The target is a DUF4258 domain-containing protein from Thermodesulfobacteriota.

Target sequence: MSQLEWIKAIEEGAVEWSAHALKTMFERDISREAVTHVIRTGEVIEEYPEDRPFPSTLILGFWQNKPLHAVTAYDTAGGRLYIITAYAPDERHFQPDWKVRRIK

Starting nanobody, numbered sequentially along the chain: QVQLVESGGGLVQPGGSLRLSCAASGFISGYAIWSWVRQAPGEGFEWVSSILGDFGVYDGDSAKGRFTTSRDDAKNTLYLQMSNLQPEDTGVYYCATRQPLFGSGALESWGQGTQVTVSS

A model of the two together, with the target as the first chain:
């Protein structure tokens, strides 16, 4: 998967938002703009190329100096980006860099 | 931790139908990818179908036109309705999930599989 392809999908409006993700984003005060910013500018910290129907990724970025994770899947044949979920990582699950999972 | 248990496999004649069930114990998030995967004797795994969160059902080539995948959230169960079964559909059918969870992130769970045999 290529971040350039994801940026193109965002620019073309070829983005599908999980209704469940939108609900939890609303509850957590996470805007669509914040999530698309993270996808365009963030760092891929996990990749799942064997995921079906589409390969998926975990992306770390920052919005207003706060860390955000976005989980996406990308349909390369259709050129469509799927936003599975987004959340602020916490210290219970990630080390202070927000990239390395805590094993406990 | 999610446990998955498949059932409903068996022996059918060509052209027959079966309905497979996958009961989950534990929480399946609205973000989960919930899939059917099969393995023919001596072969690798073949993706059959998935429900991608709340986006809907996506079918692999083997499923299109013949198999219908659905879920019942109240029963925490995934279904595979198979019709017009042929001998090449013989194999072990597995239910699997991948969930974006804190901690282990993309938690993956597999059931034990249920045998489907299509033979005349």
């Amino acid at each position: 998967m290529s971040q350039l392809e994801w940026i193109k999908a965002i620019e073309e409006g070829a983005v599908e938002w999980s209704a469940h993700a939108l609900k939890t984003m609303f509850e957590r005060d996470i805007s669509r703009e914040a999530v698309t910013h993270v996808i365009r500018t963030g760092e891929v910290i996990e990749e799942y190329p064997e995921d079906r129907p589409f390969p998926s990724t975990l992306i770390l970025g920052f919005w207003q100096n706060k860390p955000l994770h976005a989980v996406t899947a990308y349909d390369t044949a259709g050129g469509r980006l799927y936003i599975i979920t987004a959340y602020a990582p916490d210290e219970r699950h990630f080390q202070p860099d927000w990239k390395v999972r805590r094993i406990k | 931790q999610v446990q998955l248990v498949e059932s409903g496999g068996g022996l059918v004649q060509p052209g027959g139908s079966l309905r497979l069930s996958c009961a989950a114990s534990g929480f399946i998030s609205g973000y989960a990818i919930w899939s059917w995967v099969r393995q023919a004797p001596g072969e690798g795994f073949e993706w059959v179908s998935s429900i991608l969160g709340d986006f809907g059902v996506y079918d692999g080539d083997s499923a299109k036109g013949r198999f219908t995948t659905s879920r019942d959230d109240a029963k925490n169960t995934l279904y595979l309705q198979m019709s017009n079964l042929q001998p090449e559909d013989t194999g072990v059918y597995y239910c699997a999930t991948r969930q974006p969870l804190f901690g282990s992130g993309a938690l993956e769970s597999w059931g034990q599989g249920t045998q489907v045999t299509v033979s005349s």

All structures and binding outcomes here are predictions, with no laboratory measurement behind them.

## Asparagine at 31

What happens when the binder's Tyr31, in CDR1, changes to Asn? The tyrosine lies against the target's His20, Ala21, Ile84 and Thr85 and hydrogen-bonds to Thr24 and Thr85.

Predicted binding is essentially unchanged, so the starting design stays. Asn31 still touches target His20 and Ile84, and its hydrogen bond to the Ile84 backbone may offset the lost contacts.

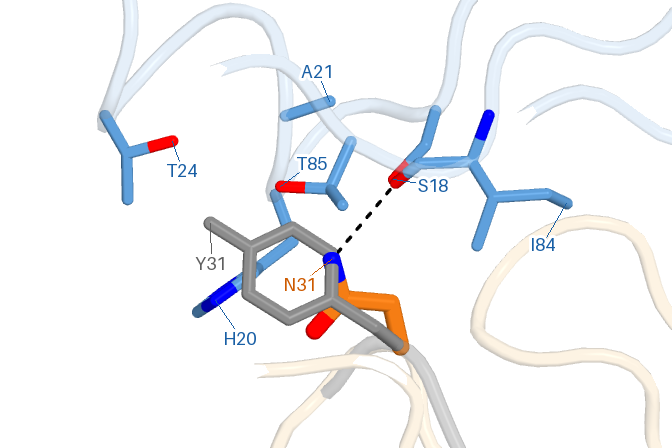
Binder Tyr31 to Asn near target His20, Ile84 and Thr85, with the old side chain gray, the new one orange and target residues blue. These views use one predicted model apiece and draw its polar contacts as dashes; the text goes by what most predictions agree on, which may be fewer bonds.

## Leucine at 58

How does the binder respond to Tyr58 to Leu? This CDR2 residue rests on the target's Pro53 and Phe54 and hydrogen-bonds to its Tyr82.

Predicted affinity is much lower, and Tyr58 is retained. The variant cannot be placed reliably on the target, so its contacts are unknown. Leucine may be a poor substitute for a flat ring against proline and phenylalanine.

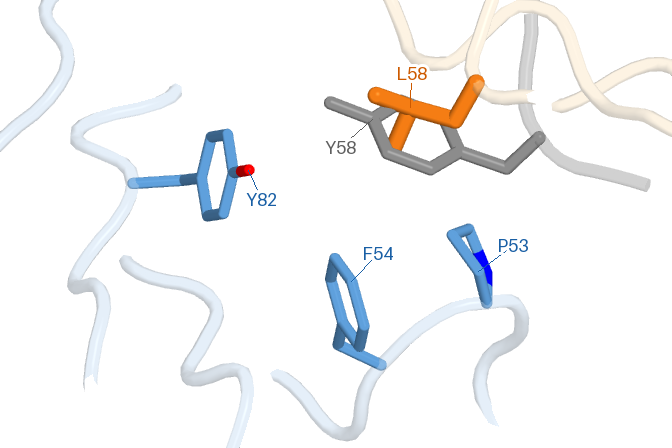
Binder Tyr58 to Leu, with target Pro53, Phe54 and Tyr82.

## Tyrosine at 52, isoleucine at 102

What comes of pairing Leu52 to Tyr with Phe102 to Ile? The binder's Leu52, in CDR2, contacts target Pro53, Phe54 and Ile84, while Phe102, in CDR3, meets target Tyr87 and His93.

Predicted binding stays about level, and neither substitution is kept. Ile102 has the same partners as before. Tyr52 adds target Tyr82, but binder Tyr31 and Phe55 lose target Ile84. Gains and losses could be cancelling.

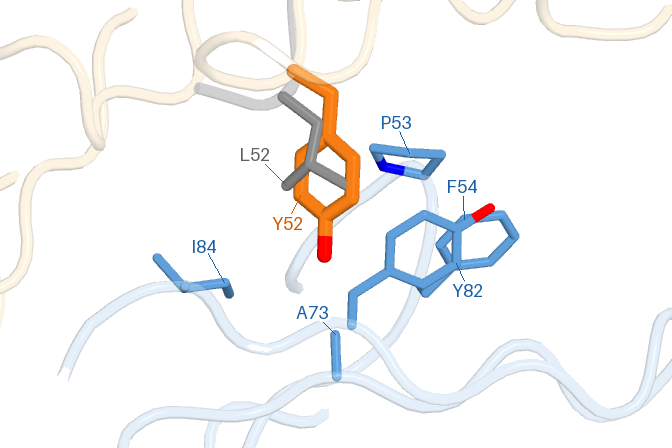
Binder Leu52 to Tyr among target Pro53, Phe54, Tyr82 and Ile84.

## Isoleucine at 52

Does side-chain shape matter when the binder's Leu52, against target Pro53, Phe54 and Ile84, changes to Ile?

The substitution is predicted to impair binding severely and is dropped. Of those partners, Ile52 reaches only Pro53, and binder Tyr31 loses its hydrogen bonds. Isoleucine branches close to the backbone, which probably keeps it from filling this hydrophobic patch as leucine does.

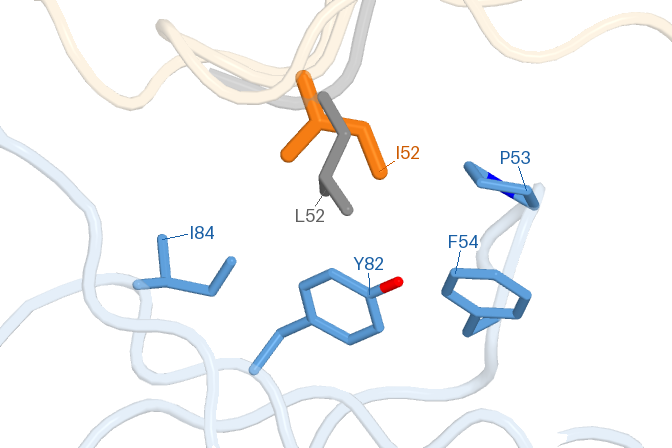
Binder Leu52 to Ile beside target Pro53, Phe54 and Ile84.

## Phenylalanine at 33

What does Ile33 to Phe do in the binder's CDR1, where the isoleucine only grazes target Asp51 and Arg52?

Predicted binding is improved, making this the best design so far. Phe33 settles against target Asp51, Arg52 and Pro53. Hydrogen bonds also appear from binder Ser50 to the target's Arg52 backbone and from binder Arg98 to target Ser56. The gain may reflect better seating of this region as much as the ring itself.

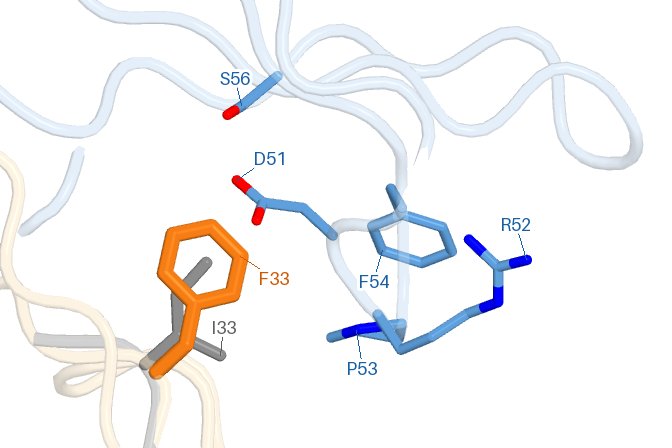
Binder Ile33 to Phe next to target Asp51, Arg52 and Pro53.

## Proline at 103

What follows from Gly103 to Pro in the binder's CDR3? The glycine's backbone hydrogen-bonds to target Arg101.

Predicted binding is reduced, so Gly103 stays. Pro103 touches target His93, but the bond to Arg101 disappears, and binder Tyr31 loses target Ala21 and Thr24. Proline restricts the backbone and has no amide hydrogen, either of which could disturb the loop's fit.

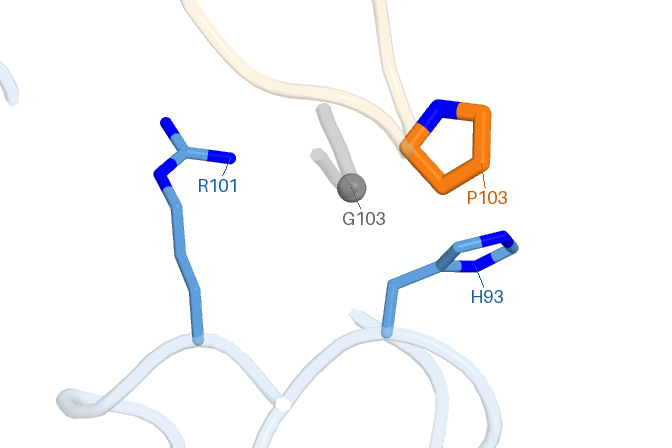
Binder Gly103 to Pro, with target His93 and Arg101.

## Phenylalanine at 52

How does Leu52 to Phe fare, given that the binder's leucine sits on target Pro53, Phe54 and Ile84?

Predicted affinity is higher, and Phe52 joins Phe33 in the best design so far. The ring keeps those partners and adds target Ala73 and Tyr82, although binder Phe55 loses target Ile84. A flat, nonpolar ring seems to fill the patch more completely. Tyrosine brought no net gain here earlier, but it carried a hydroxyl and came with another substitution.

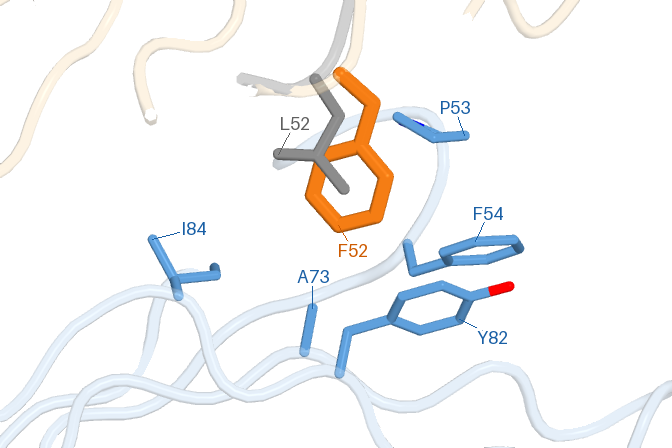
Binder Leu52 to Phe among target Pro53, Phe54, Ala73, Tyr82 and Ile84.

## Another look at isoleucine at 52

What if the binder's Phe52, which spans target Pro53, Phe54, Ala73, Tyr82 and Ile84, changes to Ile?

Predicted affinity falls sharply, and Phe52 remains. Ile52 holds only target Pro53 and Phe54, while binder Phe33 loses target Arg52, Pro53 and Ile84. As before, the short, branched side chain appears to underfill the site and unsettle its neighbors.

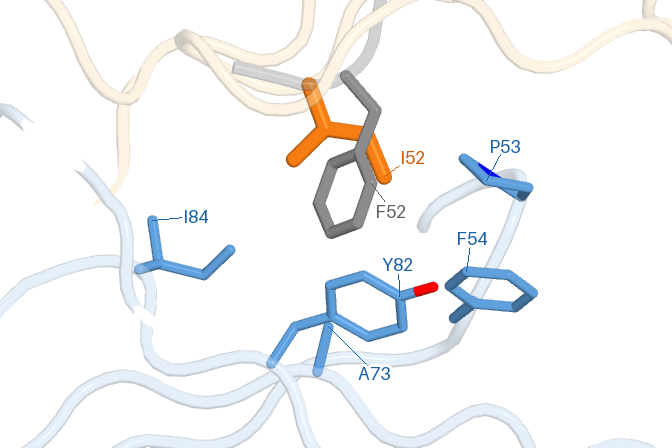
Binder Phe52 to Ile, with target Pro53, Phe54, Ala73, Tyr82 and Ile84.

## Phenylalanine at 58

What is the effect of Tyr58 to Phe? The binder's tyrosine lays its ring on target Pro53 and Phe54 and offers a hydrogen bond to target Tyr82.

There is little change in predicted binding, and the tyrosine stays. Phe58 preserves the packing without the hydrogen bond. Together with the leucine result, this suggests that the ring matters more than the hydroxyl.

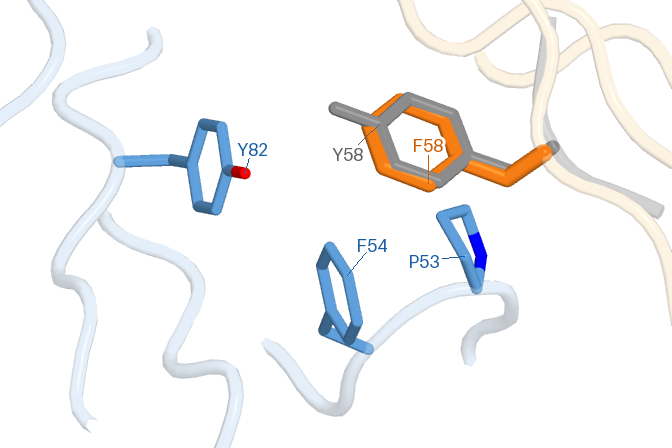
Binder Tyr58 to Phe against target Pro53, Phe54 and Tyr82.

## Glycine at 104

Does Ser104 to Gly make a difference in the binder's CDR3, where the serine just brushes target Arg101?

Predicted binding is effectively unchanged, so Ser104 is retained. Gly104 is just as marginal a contact. Binder Phe102 gains target His93 while binder Ala106 loses target Tyr48. The serine side chain probably contributes little.

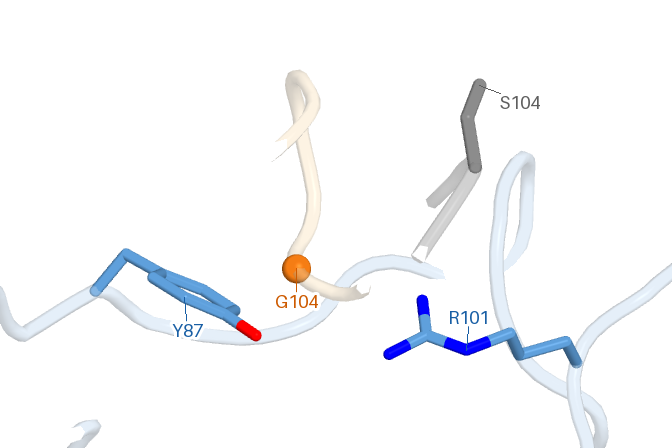
Binder Ser104 to Gly near target Tyr87 and Arg101, with the old binder laid onto the new pose.

## Phenylalanine at 100

What happens with Pro100 to Phe? This CDR3 proline of the binder leans on target Val71.

The substitution is predicted to improve binding, and Phe100 enters the best design so far. It keeps target Val71 and extends to Tyr48, plausibly burying more nonpolar surface on these strands. Nearby contacts shift too: binder Phe33 trades target Arg52 and Pro53 for Ser56, and binder Phe55 regains target Ile84.

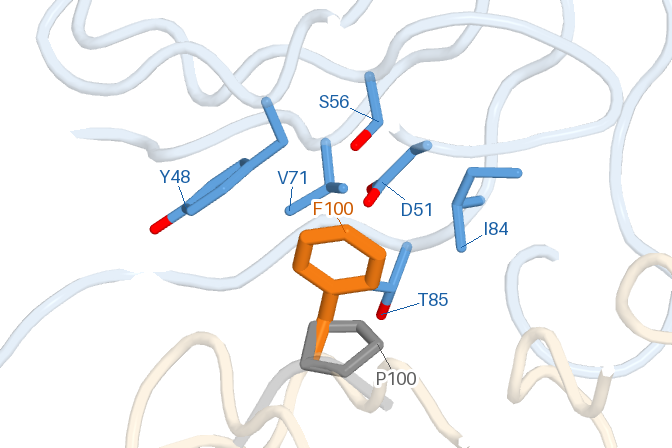
Binder Pro100 to Phe beside target Tyr48, Ser56 and Val71.

## Leucine at 55

How does the binder take Phe55 to Leu? The CDR2 ring covers target Glu16, Trp17, Ser18, Tyr82 and Ile84.

Predicted affinity is lower, and Phe55 is kept. Leu55 touches only target Ser18 and Tyr82. It is hydrophobic too, but likely too small to span the neighboring strands as an aromatic ring does.

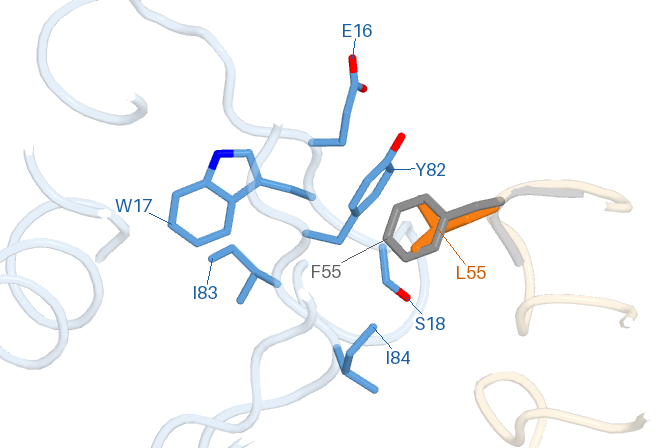
Binder Phe55 to Leu over target Glu16, Trp17, Ser18, Tyr82 and Ile84.

## Another look at asparagine at 31

What does Tyr31 to Asn do now that the binder's tyrosine lies on target His20, Ile84 and Thr85 without its earlier hydrogen bonds?

Once again predicted binding is about the same, and Tyr31 stays. Asn31 contacts target His20 and Ile84 and bonds to the Ile84 backbone. The binder's CDR3 gains backbone hydrogen bonds to target His93 and Arg101, while its Phe100 loses target Tyr48. Position 31 apparently does not need a ring.

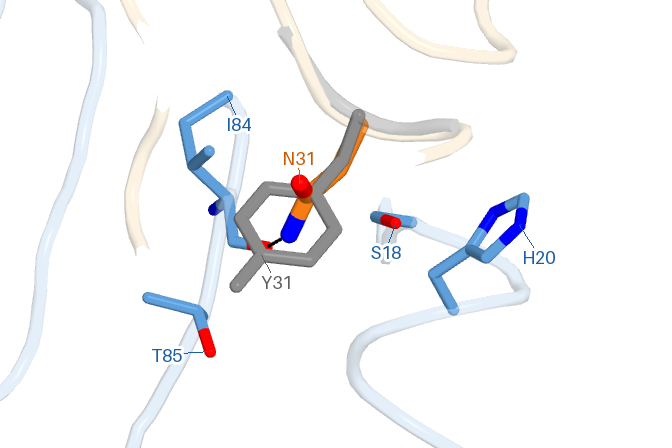
Binder Tyr31 to Asn, with target His20, Ile84 and Thr85.

## Glutamine at 58, tyrosine at 100

What results from combining Tyr58 to Gln with Phe100 to Tyr? The binder's Tyr58 packs against target Pro53 and Phe54 and bonds to Tyr82, and its Phe100 meets target Tyr48 and Val71.

Predicted binding is greatly reduced, and both substitutions are discarded. Gln58 still touches target Pro53 and Phe54 but loses the bond to Tyr82. Tyr100 keeps its partners and adds a hydrogen bond to target Ser56. Losing the ring at 58 would fit the leucine result, but a cost from placing a hydroxyl at 100 cannot be excluded.

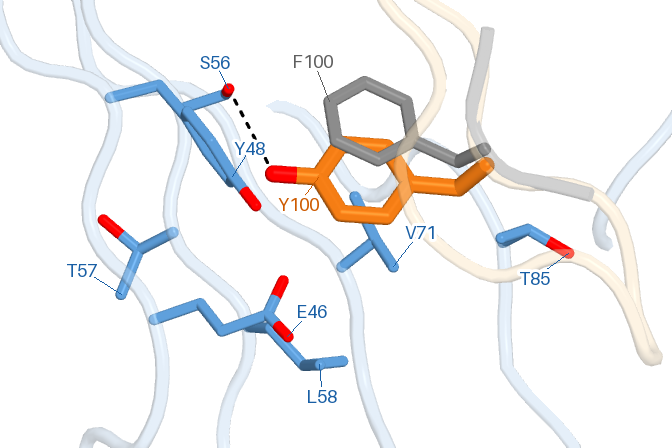
Binder Phe100 to Tyr near target Tyr48, Ser56 and Val71.

## Tryptophan at 52

What about Phe52 to Trp, where the binder's ring already meets target Pro53, Phe54, Ala73, Tyr82 and Ile84?

This is predicted to impair binding, so Phe52 stands. Trp52 loses target Ile84, as does binder Phe55, and binder Ser50 no longer bonds to the target's Arg52 backbone. The larger indole probably exceeds the room available.

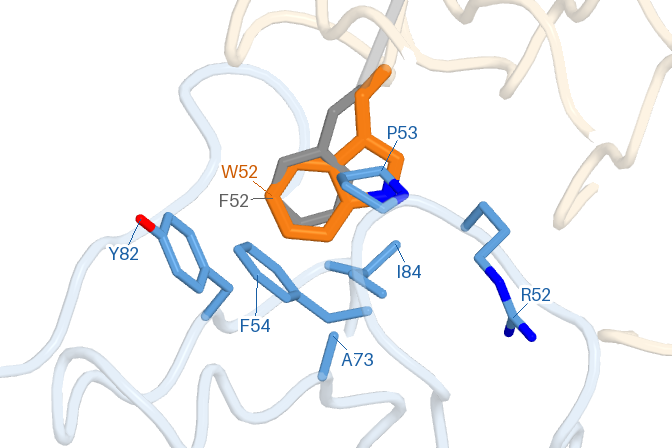
Binder Phe52 to Trp among target Pro53, Phe54, Ala73, Tyr82 and Ile84.

## Serine at 33

How does Phe33 to Ser turn out, with the binder's ring now touching target Asp51, Ser56 and Ile84?

Predicted binding holds roughly steady, and Phe33 stays. Ser33 hydrogen-bonds to the target's Arg52 backbone as binder Ser50 lets go of it, and binder Asp54 gains contacts with target Ala19 and His20. These may compensate for the ring, which could also matter less now that the binder has Phe52 and Phe100.

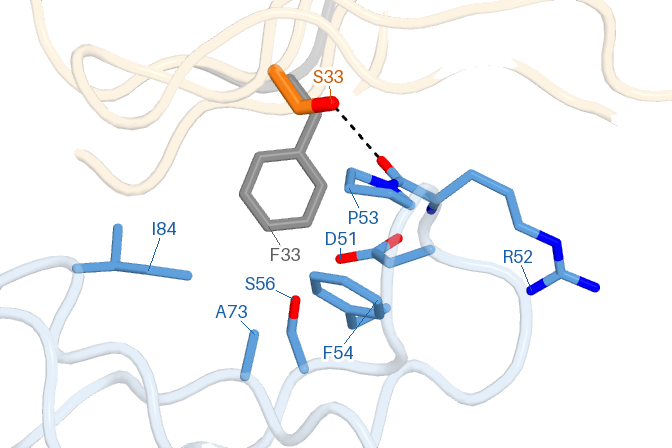
Binder Phe33 to Ser beside target Asp51, Arg52, Ser56 and Ile84.

## Threonine at 33, arginine at 103

What do Phe33 to Thr and Gly103 to Arg do together? The binder's Phe33 contacts target Asp51, Ser56 and Ile84, while Gly103 now only skims target His93 and Arg101.

Predicted binding is improved, and both substitutions pass into the best design so far. Thr33 makes only slight contact with target Arg52 and Pro53. Arg103 lies against target His93 and hydrogen-bonds to it, despite the like charge of target Lys104 nearby. Binder Asp54 adds a hydrogen bond to target His20, and binder Phe100 reaches target Ser56. The arginine's contacts or the space freed at 33 could explain the gain, so neither substitution can take sole credit.

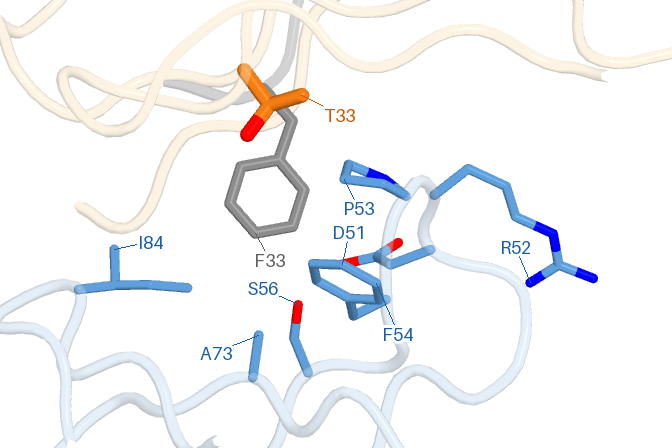
Binder Phe33 to Thr, with target Asp51, Arg52, Pro53, Ser56 and Ile84.

## Leucine at 31, tyrosine at 55

What is the result of Tyr31 to Leu alongside Phe55 to Tyr? The binder's Tyr31 rests on target His20, Ile84 and Thr85, and its Phe55 on target Glu16, Trp17, Ser18 and Tyr82.

Predicted affinity hardly moves, and neither substitution is adopted. Leu31 touches target His20 and Ala21. Tyr55 keeps the ring's contacts, adds target Ile83, and hydrogen-bonds to the backbone of Glu16, Ser18 and Ile83. Those bonds may merely replace bonds to water, or be offset by lost packing at 31.

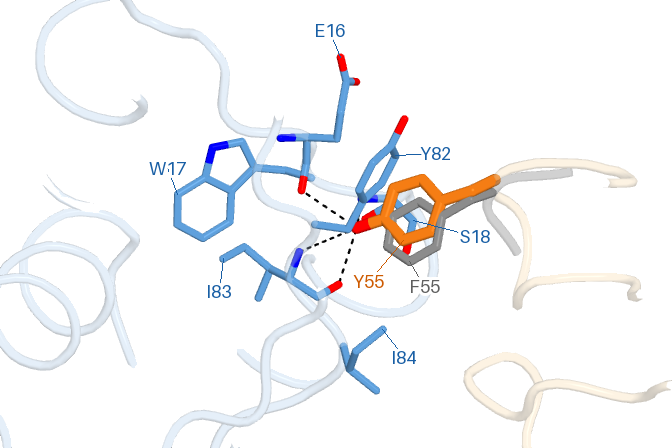
Binder Phe55 to Tyr over target Glu16, Trp17, Ser18, Tyr82 and Ile83.

## What the target wants

The best design overall carries Thr33, Phe52, Phe100 and Arg103. Its interface is modelled with confidence, and its predicted affinity is far higher than the starting nanobody's.

Final sequence: QVQLVESGGGLVQPGGSLRLSCAASGFISGYATWSWVRQAPGEGFEWVSSIFGDFGVYDGDSAKGRFTTSRDDAKNTLYLQMSNLQPEDTGVYYCATRQFLFRSGALESWGQGTQVTVSS

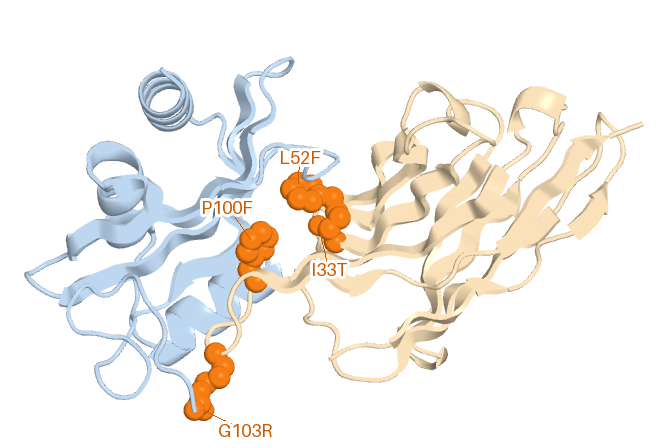
The whole final complex, with the target pale blue, the binder pale orange and side chains that differ from the start as orange spheres.

The predictions favor a binder built around well-fitted aromatic rings. Position 52 does best with phenylalanine, against the target's Pro53, Phe54, Ala73, Tyr82 and Ile84. Position 58 favors tyrosine or phenylalanine over target Pro53 and Phe54, and position 55 a ring across target Glu16, Trp17, Ser18 and Tyr82. Phenylalanine at 100 covers target Tyr48 and Val71.

Around these, the binder's Asp54 hydrogen-bonds to target Ser18, Ala19 and His20, its Arg98 forms a salt bridge with target Asp51, and its framework Trp47 rests on target Arg52 and Pro53. None was varied, so their importance is inferred from the models alone. Binder positions 31 and 104 appear tolerant, as does 33 once the surrounding rings are in place, and threonine at 33 with arginine at 103 is favored as a pair.

The predictions argue against isoleucine or tryptophan at binder position 52, leucine at 55 or 58, proline at 103, and Gln58 combined with Tyr100. Across these variants, the fit of the rings is a better guide to predicted binding than added hydrogen bonds.